Nanobody side-chain replacements against a bacterial HPt domain

The binder covers a largely helical surface of an HPt domain-containing protein from the Terrabacteria group, where exposed leucines lie among charged and polar side chains. Every statement about binding derives from a predicted interface, so structures and outcomes alike are computed, not measured.

Target sequence: MDREQQVKLNFLEEAEAYYDRMESALLGGRQGDGDASNLDEVLRAAHSIKGGAAMMGFTPLSRVAHRLEDFLKILRARHGLAPLATDLETLLLQGVDSLRRVNQQHRLGRVVEESWLEREVYPPLRH

Starting nanobody: QVQLVESGGGLVQAGGSLRLSCAASGSISSFFYMGWYRQAPGKQRELVATIISGGTIDYADSVKGRFTISRDNAKNTVYLQMNSLKPEDTAVYYCRHILKSGGKYTTYWGQGTQVTVSS

Here is the predicted structure of the unmutated complex.
């Protein structure tokens, strides 16, 4: 396995930690009083995945992250630091799950087809 | 379709211990999240402890080192062991489960159990 391929695989493994942090932030409620909200943490993680996936050539993963990031920006503009309603929390959890599913396809070396994304991933995110 | 039943609350003196249980009944095909929250009078509900399906455990800073969350998958039960209790821990404690089935997440809450810590 050459160095470039190993860097790509390492990215996909490290991305799982981002997904874990996103889930924890979404489910933790208002715990801290620092300068970051739960939505800000999720947004930063989505942004990092979008950029890293694009750099590594994981275009399907980058596109899903981009759609999640866009949704999060809208929610932040409307909700600020307020706690999330349960239905919004559920939609965002589905978005993180979509990232994991695409990430797993890339880890398995599978080609991620646009038809698969439209059938299995995008419907929750189109909301 | 799923009901959560909390137990183990009550009155205890400061420094004492209690063990809360949350048993899930009904159809549970896959667990995603189990957690304990608490709400003191006049305050917002706050997270106490969580377990996510991957095994990650997290605690609120105010309870770290004193509280331990655990689960028994065979009984679909989550526990909260509360040691070194303080009057500030007085609250109604709620358990929460989130199930993931067919790509859909569903949240369930218990009715709550009162914990009162006297000084």
């Amino acid at each position: 396995m050459d160095r470039e391929q190993q860097v790509k695989l390492n990215f996909l493994e490290e991305a799982e930690a981002y997904y874990d942090r996103m889930e924890s932030a979404l489910l933790g409620g208002r715990q801290g009083d620092g300068d970051a909200s739960n939505l800000d943490e999720v947004l930063r993680a989505a942004h990092s995945i979008k950029g890293g996936a694009a750099m590594m050539g994981f275009t399907p993963l980058s596109r899903v992250a981009h759609r999640l990031e866009d949704f999060l920006k809208i929610l932040r503009a409307r909700h600020g630091l307020a706690p999330l309603a349960t239905d919004l929390e559920t939609l965002l959890l589905q978005g993180v799950d979509s990232l994991r599913r695409v990430n797993q396809q890339h880890r398995l070396g599978r080609v991620v087809e646009e038809s698969w994304l439209e059938r299995e991933v995008y419907p929750p995110l189109r909301h | 379709q799923v009901q959560l039943v909390e137990s183990g609350g009550g009155l205890v003196q400061a420094g004492g211990s209690l063990r809360l249980s949350c048993a899930a009944s009904g159809s549970i095909s896959s667990f995603f999240y189990m957690g304990w929250y608490r709400q003191a009078p006049g305050k917002q509900r706050e997270l106490v402890a969580t377990i996510i399906s991957g095994g990650t455990i997290d605690y609120a800073d105010s309870v770290k080192g004193r509280f331990t969350i655990s689960r028994d998958n065979a009984k679909n039960t989550v526990y909260l062991q509360m040691n070194s209790l303080k009057p500030e821990d007085t609250a109604v404690y709620y358990c929460r489960h989130i199930l993931k089935s067919g790509g859909k997440y569903t949240t369930y809450w218990g009715q709550g159990t009162q914990v009162t810590v006297s000084s």

Numbering is sequential along each chain and follows no antibody scheme. Each step makes replacements in the binder and is compared with the parent sequence, the best design up to that point.

The first step, Arg96Ser, replaces a CDR3 arginine that forms a salt bridge with target Glu89. The variant is predicted to bind worse and is dropped. It has no reliable placement on the target, probably because serine is too short and lacks the charge to pair with the glutamate.

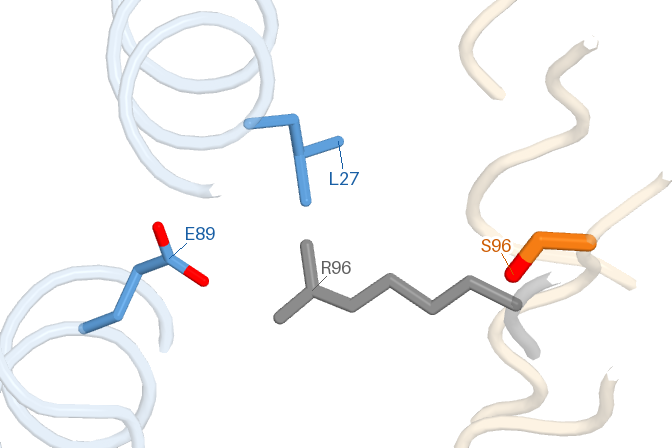
Arg96Ser beside target Leu27 and Glu89, with the old side chain gray, the new one orange and target residues blue. Here and below, any dashes link polar atoms that lie close in one sampled model; the text counts only contacts that most of the models share.

Lys100Arg alters another CDR3 salt bridge, this one to target Asp97. The binder with arginine is predicted to underperform the parent sequence. Its position is uncertain although the charge is retained, which suggests that the bulkier guanidinium group fits less well here.

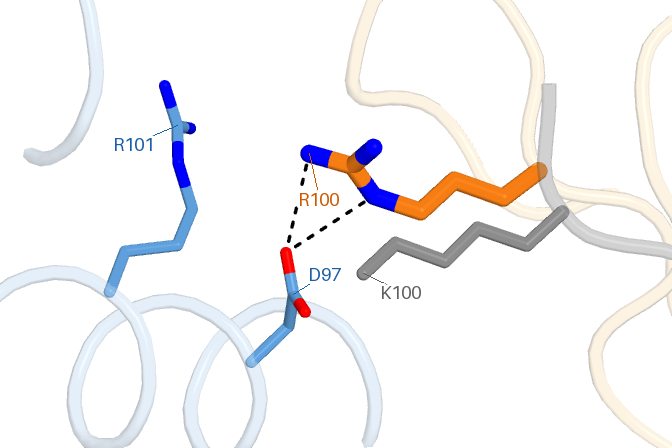
Lys100Arg beside target Asp97 and Arg101.

Tyr33Val shrinks a CDR1 residue that rests against target Leu27. Predicted binding is greatly improved, and the replacement is carried forward. Valine still contacts Leu27, and binder Leu47 and Ile52 now reach it too, although Phe32 loses it. Binder Asp58 gains a hydrogen bond to target Ser24. Removing the ring appears to let the leucine settle among several binder side chains.

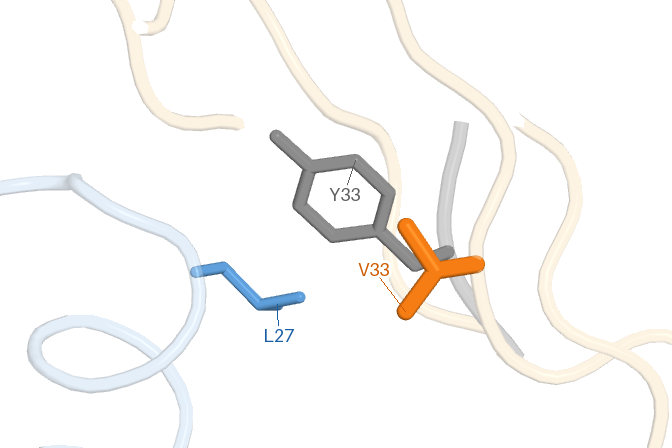
Tyr33Val beside target Leu27.

Val33Phe puts a ring back at this contact with target Leu27. Against the parent sequence, it is predicted to give a much poorer binder. No dependable complex emerges. Since phenylalanine and tyrosine both trail valine, the likely obstacle is bulk rather than the tyrosine hydroxyl.

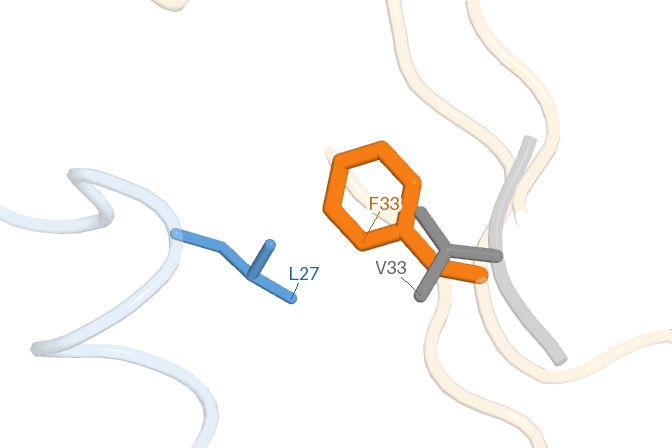
Val33Phe beside target Leu27.

Arg96Val + Tyr105Leu replaces the partner of target Glu89 and a CDR3 tyrosine that lies across target Leu93, Gln94 and Asp97, with hydrogen bonds to the latter two. Predicted affinity falls sharply, and the parent sequence stays. The binding arrangement is unresolved. Losing the charge, the broad ring or both could be responsible.

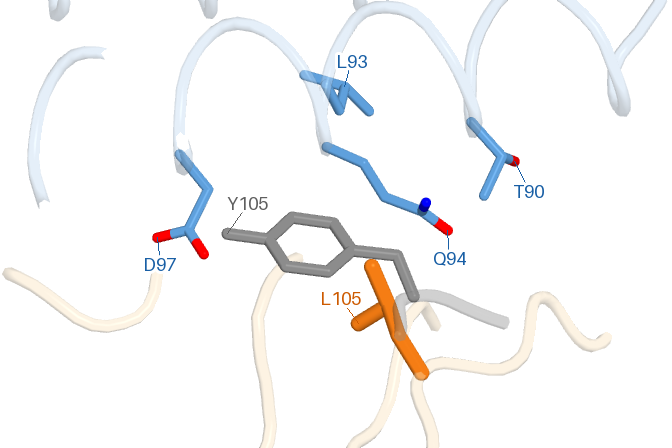
Tyr105Leu, overlaid on the earlier pose, with target Thr90, Leu93, Gln94 and Asp97.

Tyr59Ser + Arg96Glu changes a CDR2 residue with no steady target contact and reverses the charge facing target Glu89. This variant is predicted to bind far worse and is discarded. It cannot be placed with confidence. Repulsion between the two glutamates is a plausible cause, though the serine is not tested alone.

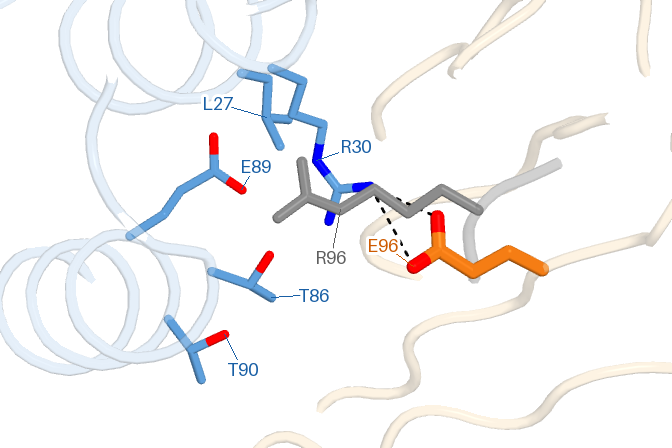
Arg96Glu beside target Leu27, Arg30, Thr86, Glu89 and Thr90.

Gly103His + Thr107Asp changes two CDR3 residues: a glycine that only grazes target Gln94, and a threonine that contacts target Thr86 and hydrogen-bonds to Thr90. The resulting binder is predicted to outbind the parent sequence, and both replacements are kept. His103 makes a backbone hydrogen bond to target Gln94, hydrogen-bonds to Asp97 and Arg101, and leans on Arg101. Binder Asp107 touches target Thr90, as does Tyr105, which gives up its own hydrogen bonds; binder Leu47 leaves target Leu27. The histidine's polar contacts offer a likely explanation, but neither replacement is isolated.

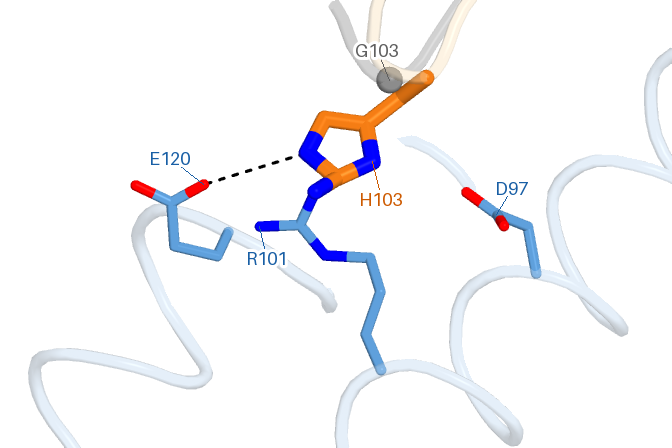
Gly103His beside target Asp97, Arg101 and Glu120.

Asp58Val + His103Tyr replaces the CDR2 hydrogen-bond partner of target Ser24 and the histidine linked to target Gln94, Asp97 and Arg101. Modelled binding is severely impaired, so neither is retained. The binder shifts, with Val58 against target Ser24 and Leu27, and Tyr103 against target Arg119, Glu120 and Pro124. Some contacts form elsewhere, but binder Val33 and Tyr37 lose target Leu27, and Phe32 loses target Glu23. The new packing seemingly fails to compensate for the lost hydrogen bonds.

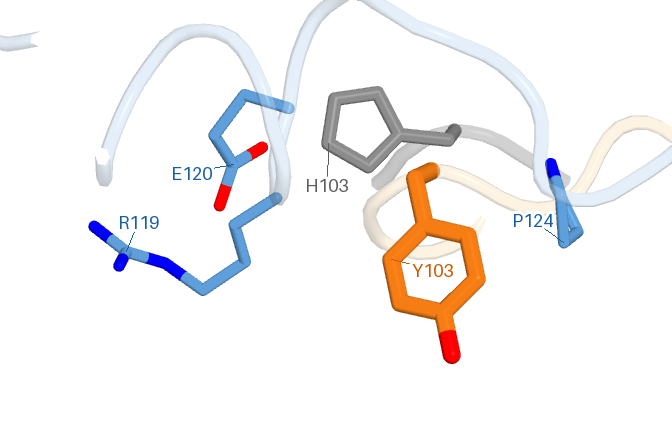
His103Tyr, with the old binder overlaid on the new pose, beside target Arg119, Glu120 and Pro124.

Val33Phe + Tyr105Phe enlarges the residue at target Leu27 and removes the hydroxyl from the ring covering target Thr90, Leu93, Gln94 and Asp97. The pair is predicted to make a much poorer binder than the parent sequence and is rejected. Both phenylalanines keep their predecessors' contacts, but binder Ile52 loses target Leu27, Asp58 loses target Ser24, and Gln44 loses target Pro83. Val33Phe was already costly alone and may account for the result, leaving the hydroxyl's value unknown.

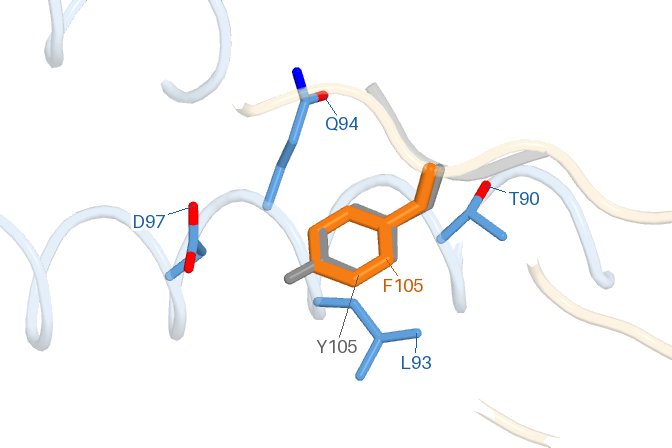
Tyr105Phe beside target Thr90, Leu93, Gln94 and Asp97.

Ile52Tyr + Tyr105Lys changes a CDR2 residue touching target Glu23 and Leu27, along with the ring that spans target Thr90 to Asp97. Computed affinity drops steeply, and the parent sequence is unchanged. No clear binding mode is found. A flexible lysine probably covers this helix poorly, although Tyr52 may also contribute.

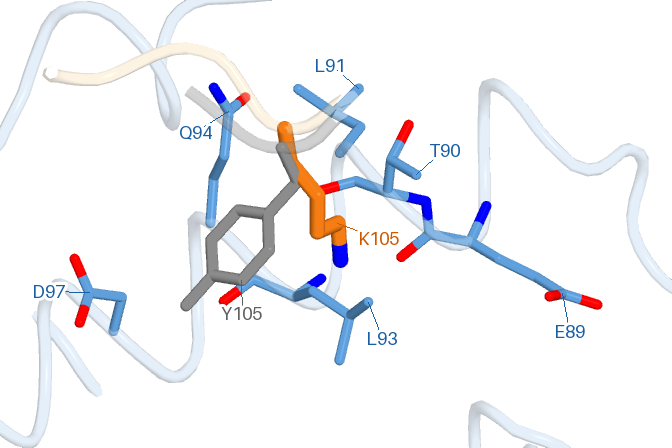
Tyr105Lys, overlaid on the earlier pose, with target Glu89, Thr90, Leu91, Leu93, Gln94 and Asp97.

Lys100Met swaps the partner of target Asp97 for a neutral chain of similar length. The variant is predicted to bind far worse and is dropped. Its placement is unreliable. Taken with the arginine result, this suggests that both the charge and the shape of lysine matter.

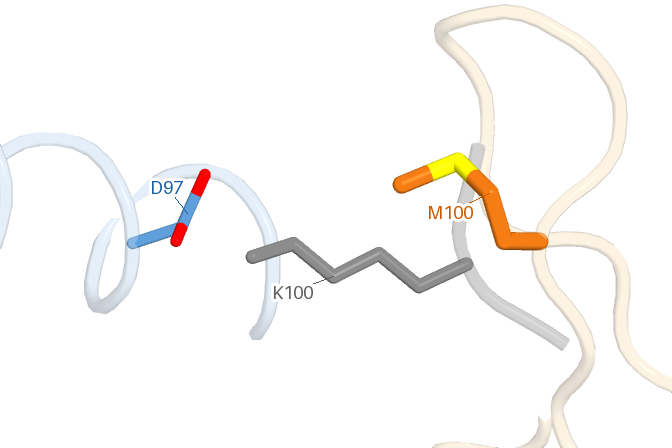
Lys100Met, overlaid on the earlier pose, with target Asp97.

Tyr105Glu replaces only the ring over target Thr90, Leu93, Gln94 and Asp97. The binder with glutamate is expected to fall well short of the parent sequence and is not kept. The model finds no trustworthy orientation. Glutamate presumably offers Leu93 little nonpolar surface while bringing a like charge near Asp97.

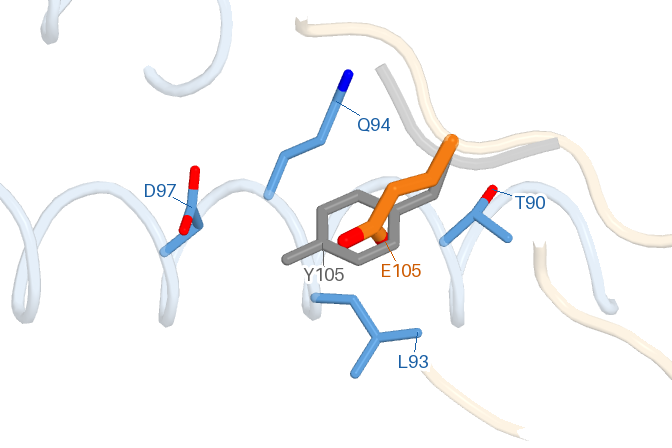
Tyr105Glu, overlaid on the earlier pose, with target Thr90, Leu93, Gln94 and Asp97.

Ile52Lys + Thr56Val changes the isoleucine against target Glu23 and Leu27 and a CDR2 threonine that only brushes target Ser24. Predicted binding is roughly preserved, and the parent sequence stays. Lys52 forms a salt bridge with Glu23, while Val56 makes no lasting contact. The new charge pair may offset the lost packing against Leu27.

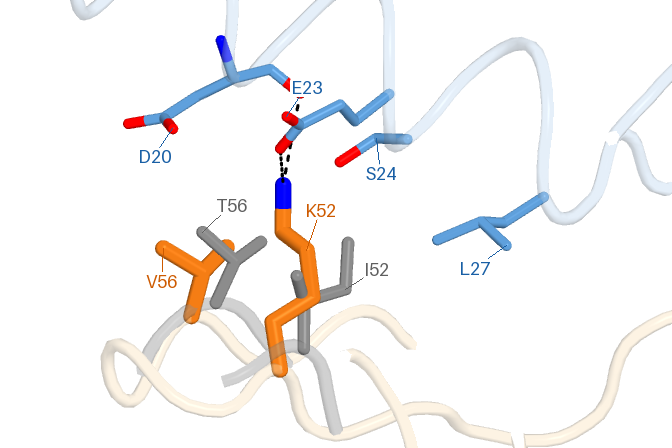
Ile52Lys + Thr56Val beside target Asp20, Glu23, Ser24 and Leu27.

Ile52Phe places an aromatic ring at the same contact with target Glu23 and Leu27. It is predicted to give a better binder than the parent sequence and is carried forward. Phe52 keeps both partners, and binder Ile98 now also meets Leu27. The larger nonpolar face probably helps enclose the leucine, implying that this position has room for a ring.

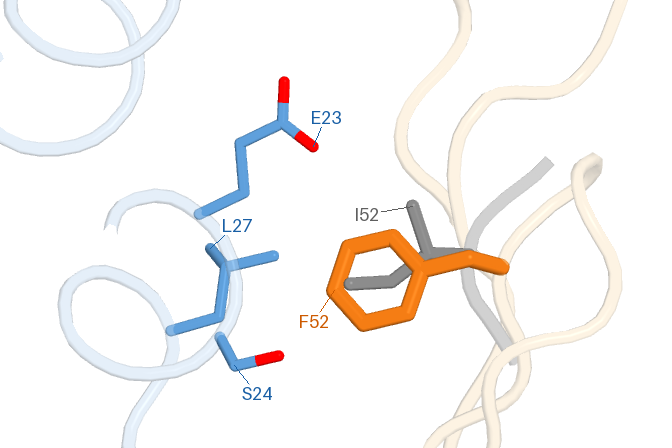
Ile52Phe beside target Glu23, Ser24 and Leu27.

Tyr59Val alters the CDR2 tyrosine that has no persistent target contact. Predicted affinity stays about where it was, and the replacement is not adopted. Valine makes no steady contact either, consistent with a position outside the interface.

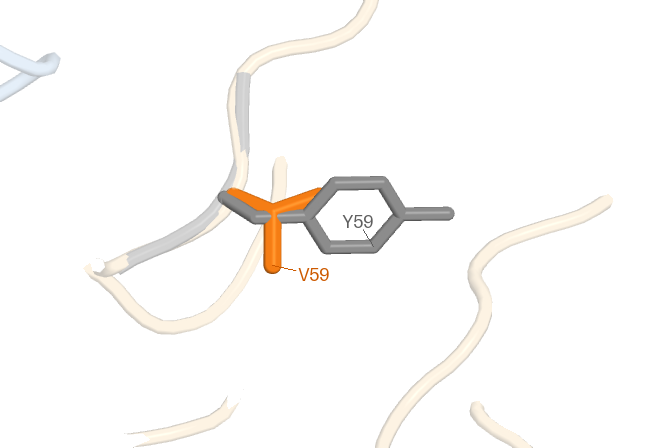
Tyr59Val, with no target residue close enough to be drawn.

Phe32Leu replaces a CDR1 ring that lies against target Glu23 and Leu93. The variant is predicted to bind far worse and is discarded. It lacks a well-defined position on the target. Leucine is also hydrophobic, so the ring's reach and flat shape probably matter in bridging these two residues.

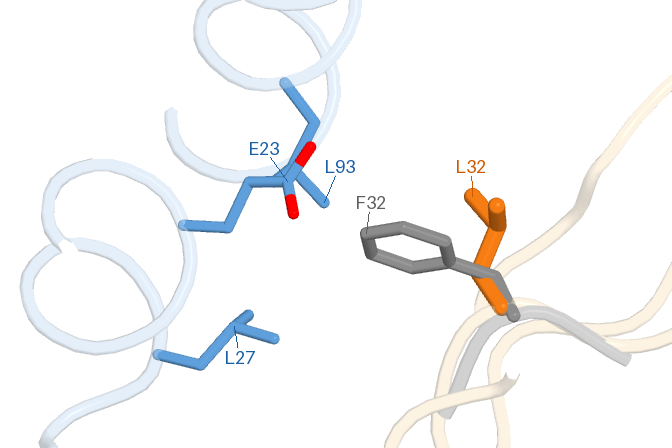
Phe32Leu, overlaid on the earlier pose, with target Glu23, Leu27 and Leu93.

The best design overall carries Tyr33Val + Ile52Phe + Gly103His + Thr107Asp. Its modelled interface is confident, and it is predicted to bind far better than the starting nanobody.

Final nanobody: QVQLVESGGGLVQAGGSLRLSCAASGSISSFFVMGWYRQAPGKQRELVATIFSGGTIDYADSVKGRFTISRDNAKNTVYLQMNSLKPEDTAVYYCRHILKSGHKYTDYWGQGTQVTVSS

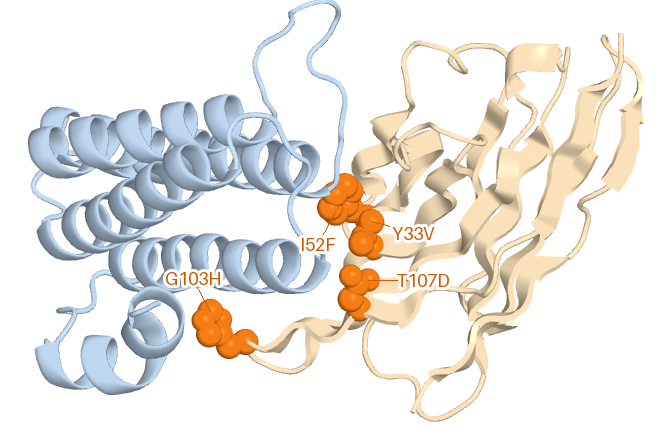
The final complex, with the target pale blue, the binder pale orange and side chains that differ from the start shown as orange spheres.

The predictions favor a close nonpolar fit around target Leu27, provided by a small valine at binder position 33, phenylalanine at 52 and Ile98. Binder Tyr37 and Asp58 add hydrogen bonds to the target Leu27 backbone and Ser24. Near target Leu93, they favor the aromatic rings of binder Phe32 and Tyr105. Target Glu89 and Asp97 are best served by binder Arg96 and Lys100, respectively.

Binder His103 adds hydrogen bonds to target Gln94, Asp97 and Ser98 in the final model. Its predicted benefit is established only together with Asp107, which sits near the like charge of target Glu89. Binder position 59 appears tolerant. The predictions argue against an aromatic ring at binder position 33, leucine at 32, glutamate at 105, loss of the positive charge at 96 or 100, and even the conservative exchange of Lys100 for arginine.